# Fitting an antibody to an SH3 domain-containing protein

This site on an SH3 domain-containing protein from Gammaproteobacteria mixes charged groups, exposed backbone and aromatic rings. A binder must cover the greasy surfaces while replacing the hydrogen bonds that polar groups otherwise make with water.

Target sequence: MQFLVINPHSSQYPNPIQFNAGEQVSLGVEDTEFPGWVRTTTGDGNQGWAPKSYFRVENGEAIALCDYSARELDTQVGEHLTLKQSLLGWGWVENAQGERGWVPLNTLKMAG

Starting antibody Fv: VH: QITLKESGPTLVKPTQTLTLTCTVSGFSLTSTGIHWIRQPPGKALEWLGVIFTIGSTEYNAAFMSRLTITKDNSKNQVVLTMNNMDPVDTATYYCARLPGRYRPEGYWGQGTLVTVSS VL: DIQMTQSPSSLSASVGDRVTITCKASQDISAFIAWYQQKPGKAPKLLIYDNSKLQTGVPDRFSGSGYGTDFTFTISSLQPEDIATYFCQQEYSIPLTFGQGTKLEIK

Backbone model:
């Protein structure tokens, strides 16, 4: 589904976290801007944000239920993006160069 | 330029209700949550609570029976109400935007000293 | 609630010195910690978030490290403008809690 960028996005997390299903992570506080996203520390010590629904918590341990990348995409107003997935106020999108990443849905509107 | 500014009474009497207003500029309350944090003189900061972008709230359990946070997005205002004030509640009160999913930047208001005494 | 205990409570150092402040959490908080600077009569200023990442505009003489319960904040070469109280804040769970502070003076 095609969307138009109406506000630019610039990623503030240049070293995005990632994990695979079955990996153990640590979870911190929930985001107040986009509820449902939580601070996450991956096994390599890197920190970022991930959907809390991507984890099962047992005995204080959080186990990933799926593969995930926190990669974000830098955008410019007027750019057309293909939306692959939307989740908790963010969209996993692909640009004309084939690059993929998260952008806030409120920077987009449906194209015509 | 992003700013937050606390306003309200600087002196209240024990048992009275404190009402403080945080007025924000340079960003929208629909795009960020706002925390209330206080600092008693010479002591550590104490987190009071937060109002999320969607209007839901979380409160510190130590204060939740007498604490309410509300907002008016169109006025760029977040309001703290704390009932039954006591001299131990004397502190500098801050509103703050803390690092979040969108941006890792934090911004604090200048703070307002509230003295609770007879 | 998670207690954050700082050490030392105060210290005095010379310009150019390496300064180290520690913070101990009452439970494992992974690496969910931030560090603040507060000058008298001023609001806190965020220096470090996510344990080791500098806030925009913060000089690289400031650094943070640690994991679990033990965390360290370092000023590699103390400058006169660094006179302030420094404190940590855990980002692991609500209520957010803060260290009691370390008052830093230039001798």
């Amino acid at each position: 589904m095609q969307f138009l960028v109406i506000n630019p996005h610039s990623s503030q997390y240049p070293n995005p976290i990632q994990f695979n299903a079955g990996e153990q992570v640590s979870l911190g506080v929930e985001d107040t801007e986009f509820p449902g996203w939580v601070r996450t520390t991956t096994g390599d010590g890197n920190q970022g944000w991930a959907p809390k629904s991507y984890f099962r918590v047992e005995n204080g341990e959080a186990i990933a239920l799926c593969d995930y990348s926190a990669r974000e995409l830098d955008t410019q107003v007027g750019e057309h993006l293909t939306l692959k997935q939307s989740l908790l106020g963010w969209g996993w999108v692909e640009n004309a160069q084939g690059e993929r990443g998260w952008v806030p849905l409120n920077t987009l509107k449906m194209a015509g | 330029q992003i700013t937050l500014k606390e306003s309200g009474p600087t002196l209240v009497k024990p048992t009275q209700t404190l009402t403080l207003t945080c007025t924000v500029s340079g960003f929208s309350l629909t795009s960020t949550g706002i925390h209330w944090i206080r600092q008693p003189p010479g002591k550590a900061l104490e987190w009071l609570g937060v109002i999320f972008t969607i209007g839901s709230t979380e409160y510190n359990a130590a204060f939740m029976s007498r604490l309410t946070i509300t907002k008016d997005n169109s006025k760029n205002q977040v309001v703290l109400t704390m009932n039954n004030m006591d001299p131990v509640d004397t502190a500098t009160y801050y509103c703050a935007r803390l690092p979040g999913r969108y941006r890792p930047e934090g911004y604090w208001g200048q703070g307002t000293l509230v003295t609770v005494s007879s | 609630d998670i207690q954050m205990t700082q050490s030392p409570s105060s210290l005095s150092a010379s310009v150019g010195d390496r300064v180290t402040i520690t913070c101990k959490a009452s439970q494992d908080i992974s690496a969910f910690i931030a560090w603040y600077q507060q000058k008298p009569g001023k609001a806190p200023k965020l220096l470090i978030y996510d344990n080791s990442k500098l806030q925009t505009g913060v000089p690289d003489r400031f650094s943070g490290s640690g994991y679990g319960t033990d965390f360290t904040f370092t000023i590699s070469s103390l400058q006169p403008e660094d006179i302030a109280t420094y404190f940590c804040q855990q980002e692991y769970s609500i209520p957010l809690t803060f260290g009691q502070g370390t008052k830093l003076e230039i001798k």

All structures and binding effects here come from computation, not from experiment. Numbering runs sequentially along each chain. Each design is compared with its parent, the best design so far.

## 1. Light-chain Y49F and N51S

Framework Tyr49 has no steady target contact, and Asn51 in CDR-L2 grazes target Gln47. How does this pair affect binding?

Prediction: Negatively, most likely. No reliable binding pose emerges. The parent's sparse contacts here do not explain the loss.

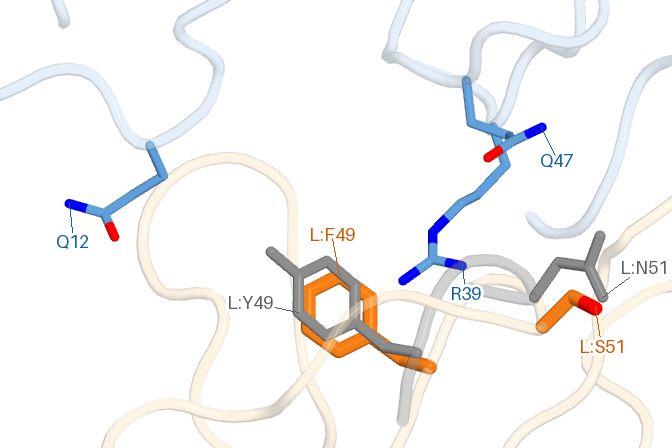
Light-chain Y49F and N51S near target Arg39 and Gln47, with old side chains gray, new ones orange and target residues blue. Each close-up shows one of several predicted models, with close polar atoms joined by dashes; the text follows the consensus of the predictions, so the two can differ.

## 2. Heavy-chain R101P

Arg101 in CDR-H3 lies against target Phe34, Trp37, Trp49 and Trp90, forms a salt bridge with Glu72, and hydrogen-bonds through its backbone to Asp31 and Glu33. Would proline hold the target more firmly?

Prediction: No, far less firmly. The complex cannot be modelled with confidence. Proline lacks arginine's reach, charge and backbone NH, so it probably forfeits several interactions together.

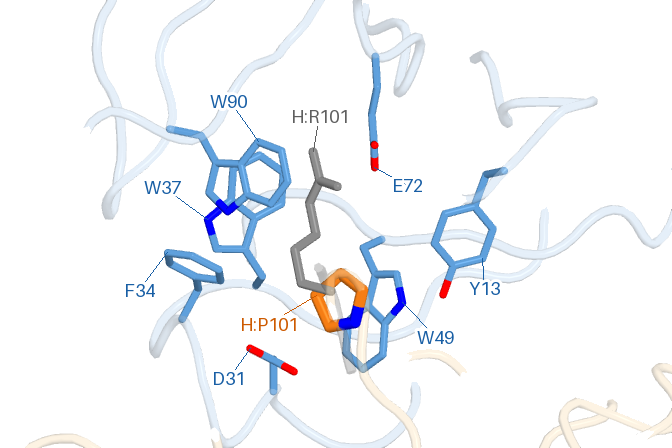
Heavy-chain R101P with target Asp31, Trp37, Trp49 and Glu72.

## 3. Light-chain S30R

Ser30 in CDR-L1 hydrogen-bonds to target Thr41. Is S30R predicted to strengthen or weaken binding?

Prediction: It weakens binding. Arginine bonds to target Ser26 and pairs with Glu61, but the Thr41 bond disappears, as does light-chain Phe32's packing against target Thr40. The new salt bridge apparently cannot repay those losses.

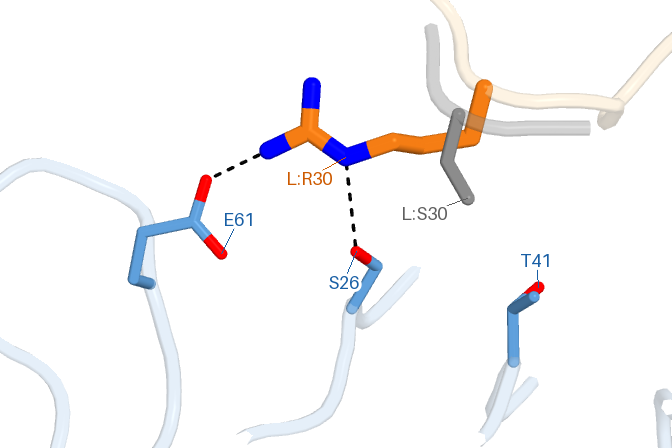
Light-chain S30R with target Ser26, Thr41 and Glu61.

## 4. Heavy-chain P99L

Pro99 in CDR-H3 only brushes target Arg39 and Trp49. What is leucine's impact on binding?

Prediction: Strongly negative, most likely. The antibody's placement becomes uncertain. Proline restricts backbone rotation, so its value may lie in shaping the loop.

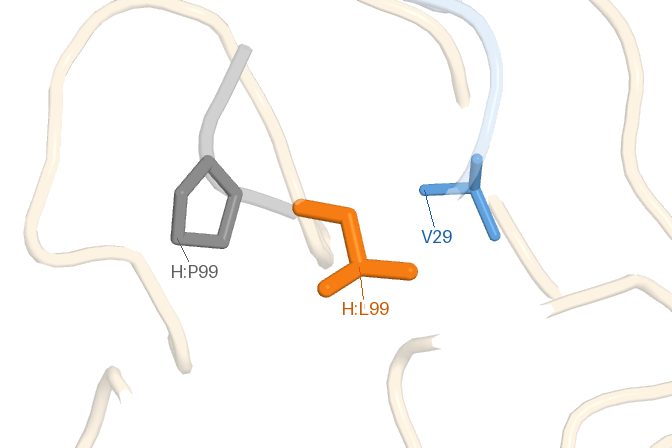
Heavy-chain P99L with target Val29.

## 5. Light-chain S30D

The parent retains Ser30 and its bond to target Thr41. Would aspartate give a firmer hold?

Prediction: No, a far weaker one, without a dependable pose. Since both arginine and aspartate lose, this position seems to suit a small, neutral hydrogen-bonding group.

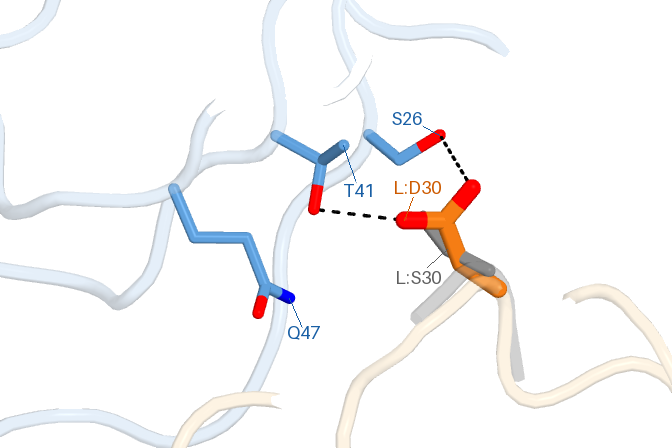
Light-chain S30D with target Ser26, Thr41 and Gln47.

## 6. Heavy-chain T53H

Thr53 in CDR-H2 hydrogen-bonds to the backbone of target Thr32 and Glu33 and rests against Glu33. Should histidine strengthen or weaken binding?

Prediction: It weakens binding greatly. No convincing complex results. The bulkier ring may prevent the close approach that those backbone bonds require.

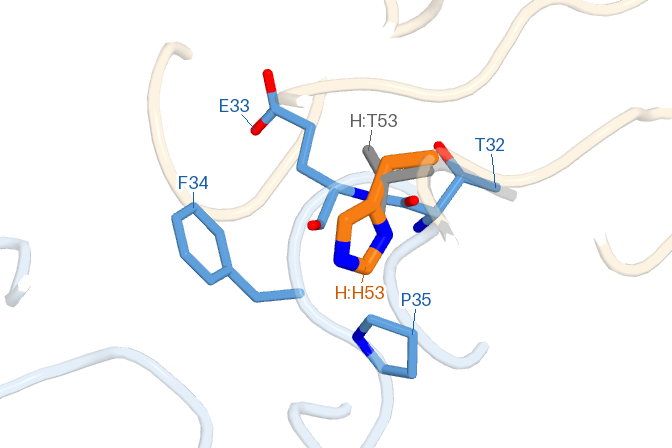
Heavy-chain T53H with target Thr32, Glu33, Phe34 and Pro35.

## 7. Light-chain D50E and E91W

Asp50 in CDR-L2 and Glu91 in CDR-L3 both form salt bridges with target Arg39. How does changing both affect binding?

Prediction: Very negatively, most likely. The pose is unresolved. Lengthening one acid and replacing the other with a large ring may disrupt the pairing with Arg39, though neither mutation can be blamed alone.

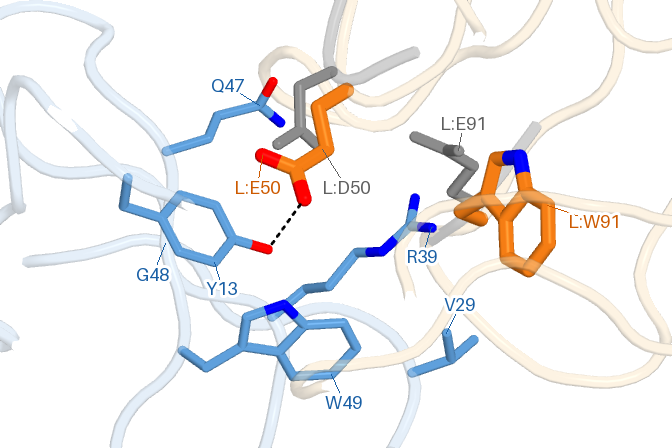
Light-chain D50E and E91W with target Val29, Arg39 and Gln47.

## 8. Heavy-chain G100S and P104G

In CDR-H3, the Gly100 backbone bonds to target Tyr13, and Pro104 leans on target Gln12. Would this design hold on more firmly?

Prediction: No, less firmly. Ser100 bonds to target Glu33, while heavy-chain Tyr102 loses its backbone bond to that residue, and Gly104 scarcely reaches Gln12. Competition for Glu33 or a looser loop could be responsible.

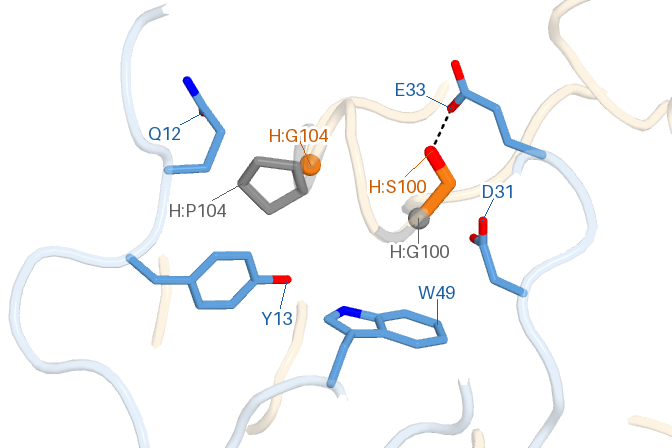
Heavy-chain G100S and P104G with target Gln12, Tyr13 and Glu33.

## 9. Light-chain F32K

Phe32 in CDR-L1 covers target strand residues Ser26, Leu27, Gly28, Arg39 and Thr40. Is lysine expected to strengthen or weaken binding?

Prediction: It weakens binding sharply, leaving no trustworthy pose. A flexible cation probably replaces the flat ring poorly, especially beside positively charged Arg39.

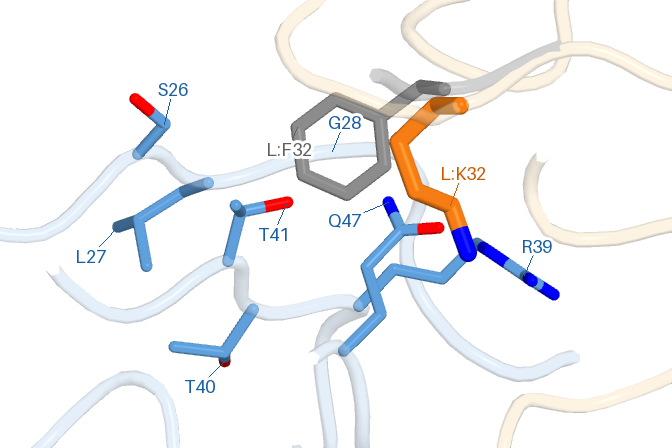
Light-chain F32K laid onto the parent's pose, with target Ser26, Gly28, Arg39 and Thr40.

## 10. Heavy-chain G100A

Alanine adds a methyl group to Gly100, whose backbone bonds to target Tyr13. What is the impact on binding?

Prediction: Strongly negative, most likely. The model finds no convincing placement. Serine also appears in a losing design, so the loop may need glycine's small size or its backbone freedom.

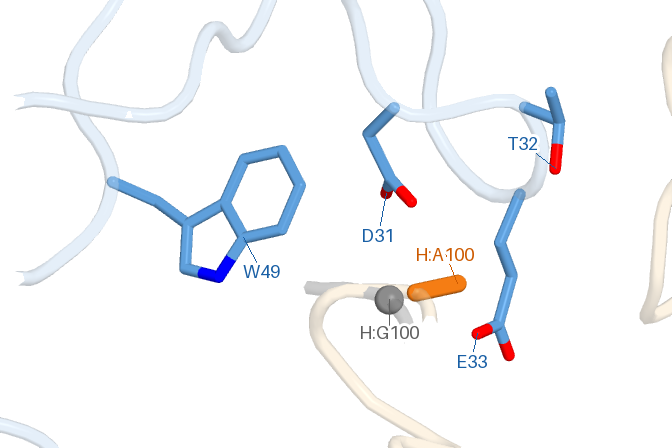
Heavy-chain G100A with target Asp31, Glu33 and Trp49.

## 11. Heavy-chain T32Q and light-chain F32T

Heavy-chain Thr32 in CDR-H1 skims target Glu33, while light-chain Phe32 covers the target's strands. Would these mutations tighten the hold?

Prediction: No, they loosen it greatly, and the binding geometry is uncertain. Losing the ring is a plausible cause, given F32K, but glutamine may contribute.

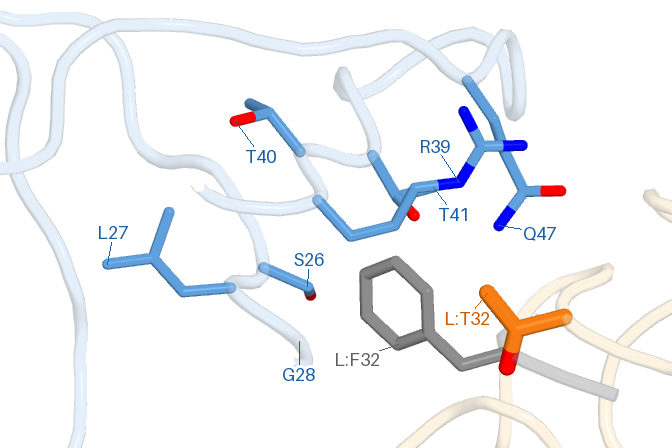
Light-chain F32T with target Ser26, Gly28, Arg39 and Thr40.

## 12. Heavy-chain Y102L

Tyr102 in CDR-H3 contacts target His9, Trp90 and Pro104, and its backbone bonds to Glu33. Should leucine strengthen or weaken binding?

Prediction: It strengthens binding greatly, and this design becomes the parent. Leucine keeps the Glu33 bond and Trp90 packing while giving up the other contacts. A smaller hydrophobic group may seat the loop more comfortably, although the contacts alone do not explain the gain.

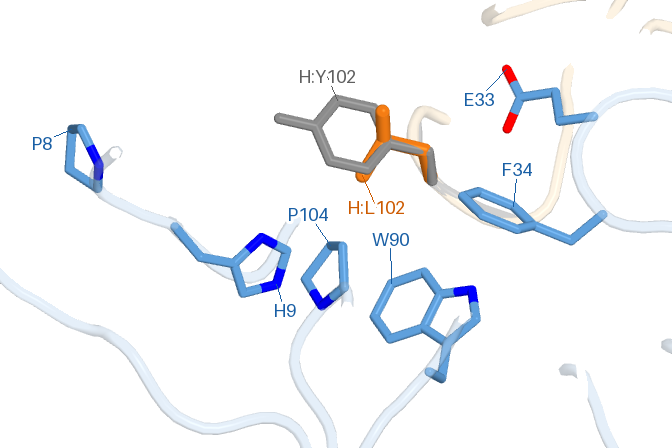
Heavy-chain Y102L with target His9, Glu33, Trp90 and Pro104.

## 13. Heavy-chain P99F and L102F

Pro99 grazes target Trp49, and Leu102 sits against target Trp90. How do two phenylalanines affect binding?

Prediction: Very negatively, most likely. No reliable complex emerges. Either mutation could hurt, since earlier designs favor proline at 99 and leucine over an aromatic residue at 102.

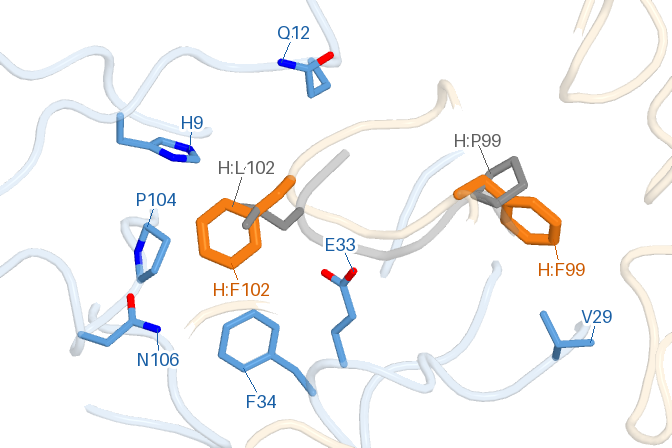
Heavy-chain P99F and L102F with target His9, Val29, Glu33 and Phe34.

## 14. Heavy-chain T32A

Heavy-chain Thr32 makes only glancing contact with target Thr32 and Glu33. Would alanine give a firmer hold?

Prediction: Yes, and T32A is carried forward. Alanine still just brushes Glu33, so no new contact explains the gain. Trimming the side chain might ease the approach of the target's loop.

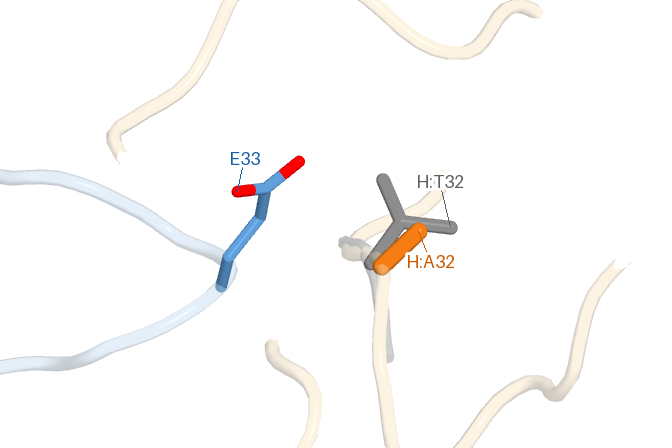
Heavy-chain T32A with target Glu33.

## 15. Heavy-chain R97Y and light-chain D50L

In the parent, Arg97 in CDR-H3 forms a salt bridge with target Glu33, and light-chain Asp50 forms one with target Arg39. Is this design expected to strengthen or weaken binding?

Prediction: It weakens binding. Tyr97 hardly reaches Glu33, while Leu50 packs against target Arg39 and Gln47. New backbone bonds, from Leu50 to Gln47 and from heavy-chain Pro99 to Arg39, apparently do not offset the lost charge pairs.

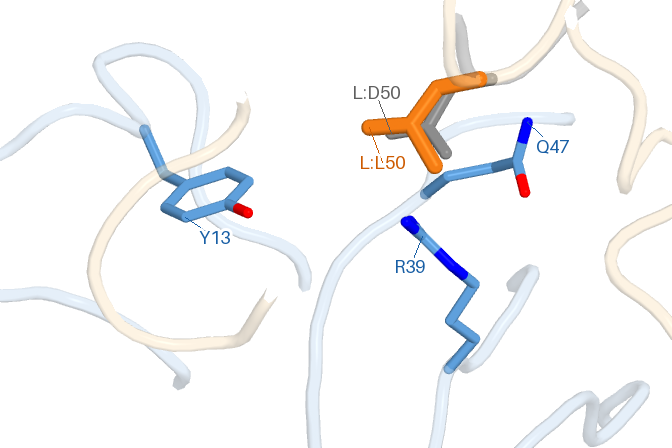
Light-chain D50L with target Tyr13, Arg39 and Gln47.

## 16. Heavy-chain R103S and light-chain I94R

Arg103 in CDR-H3 rests on target Gln12 and bonds through its backbone to Tyr13. Ile94 in CDR-L3 lightly touches target Val29. What is the pair's impact on binding?

Prediction: Positive, most likely, and both mutations are kept. Ser103 preserves the old contacts, Arg94 packs against Val29 and bonds to the target's Glu30 backbone, and heavy-chain Leu102 gains contact with target Phe34. Arg94's reach may help, but the credit cannot be divided.

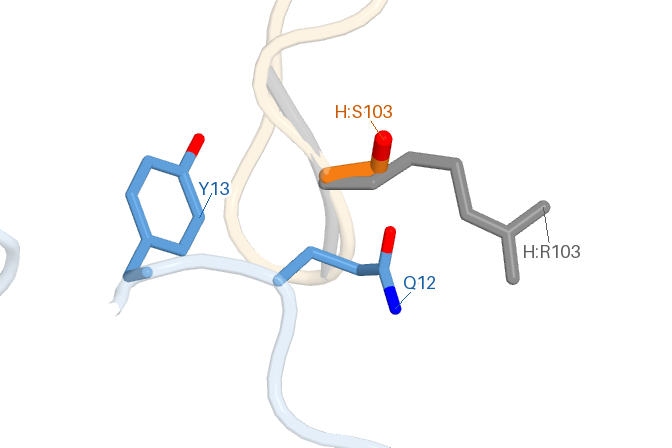
Heavy-chain R103S with target Gln12 and Tyr13.

## What this target wants

Design 16 is the best overall, combining heavy-chain T32A, Y102L and R103S with light-chain I94R. It is predicted to bind far better than the start, with a confidently modelled interface.

Final sequence: VH: QITLKESGPTLVKPTQTLTLTCTVSGFSLTSAGIHWIRQPPGKALEWLGVIFTIGSTEYNAAFMSRLTITKDNSKNQVVLTMNNMDPVDTATYYCARLPGRLSPEGYWGQGTLVTVSS VL: DIQMTQSPSSLSASVGDRVTITCKASQDISAFIAWYQQKPGKAPKLLIYDNSKLQTGVPDRFSGSGYGTDFTFTISSLQPEDIATYFCQQEYSRPLTFGQGTKLEIK

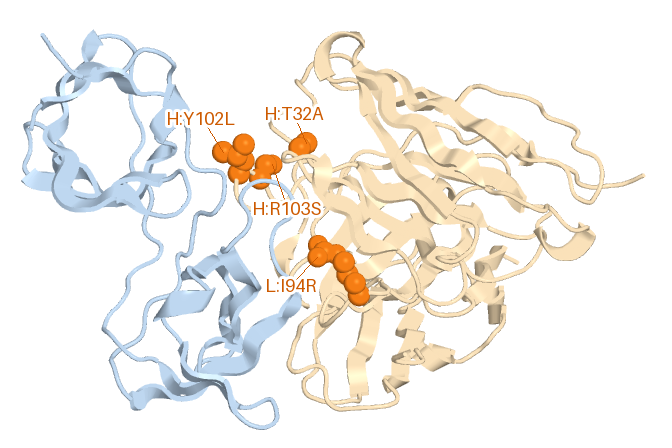
The final complex, with the target pale blue, the binder pale orange and side chains that differ from the start as orange spheres.

In the heavy chain, the predictions favor Arg101 spanning the target's aromatic cluster and Glu72, supported by Pro99 and Gly100. They prefer leucine to tyrosine at 102, compact threonine at 53 against the target's backbone, and small alanine at 32.

In the light chain, they favor aromatic Phe32 across the target's strands, neutral Ser30 beside Thr41 and, on evidence from paired mutations, acidic Asp50 facing Arg39. Arg94 is favored together with heavy-chain Ser103.

The predictions argue against replacing CDR-H3's Pro99, Gly100 or Arg101, adding bulk at heavy-chain 53, or placing charge at light-chain 30 or 32.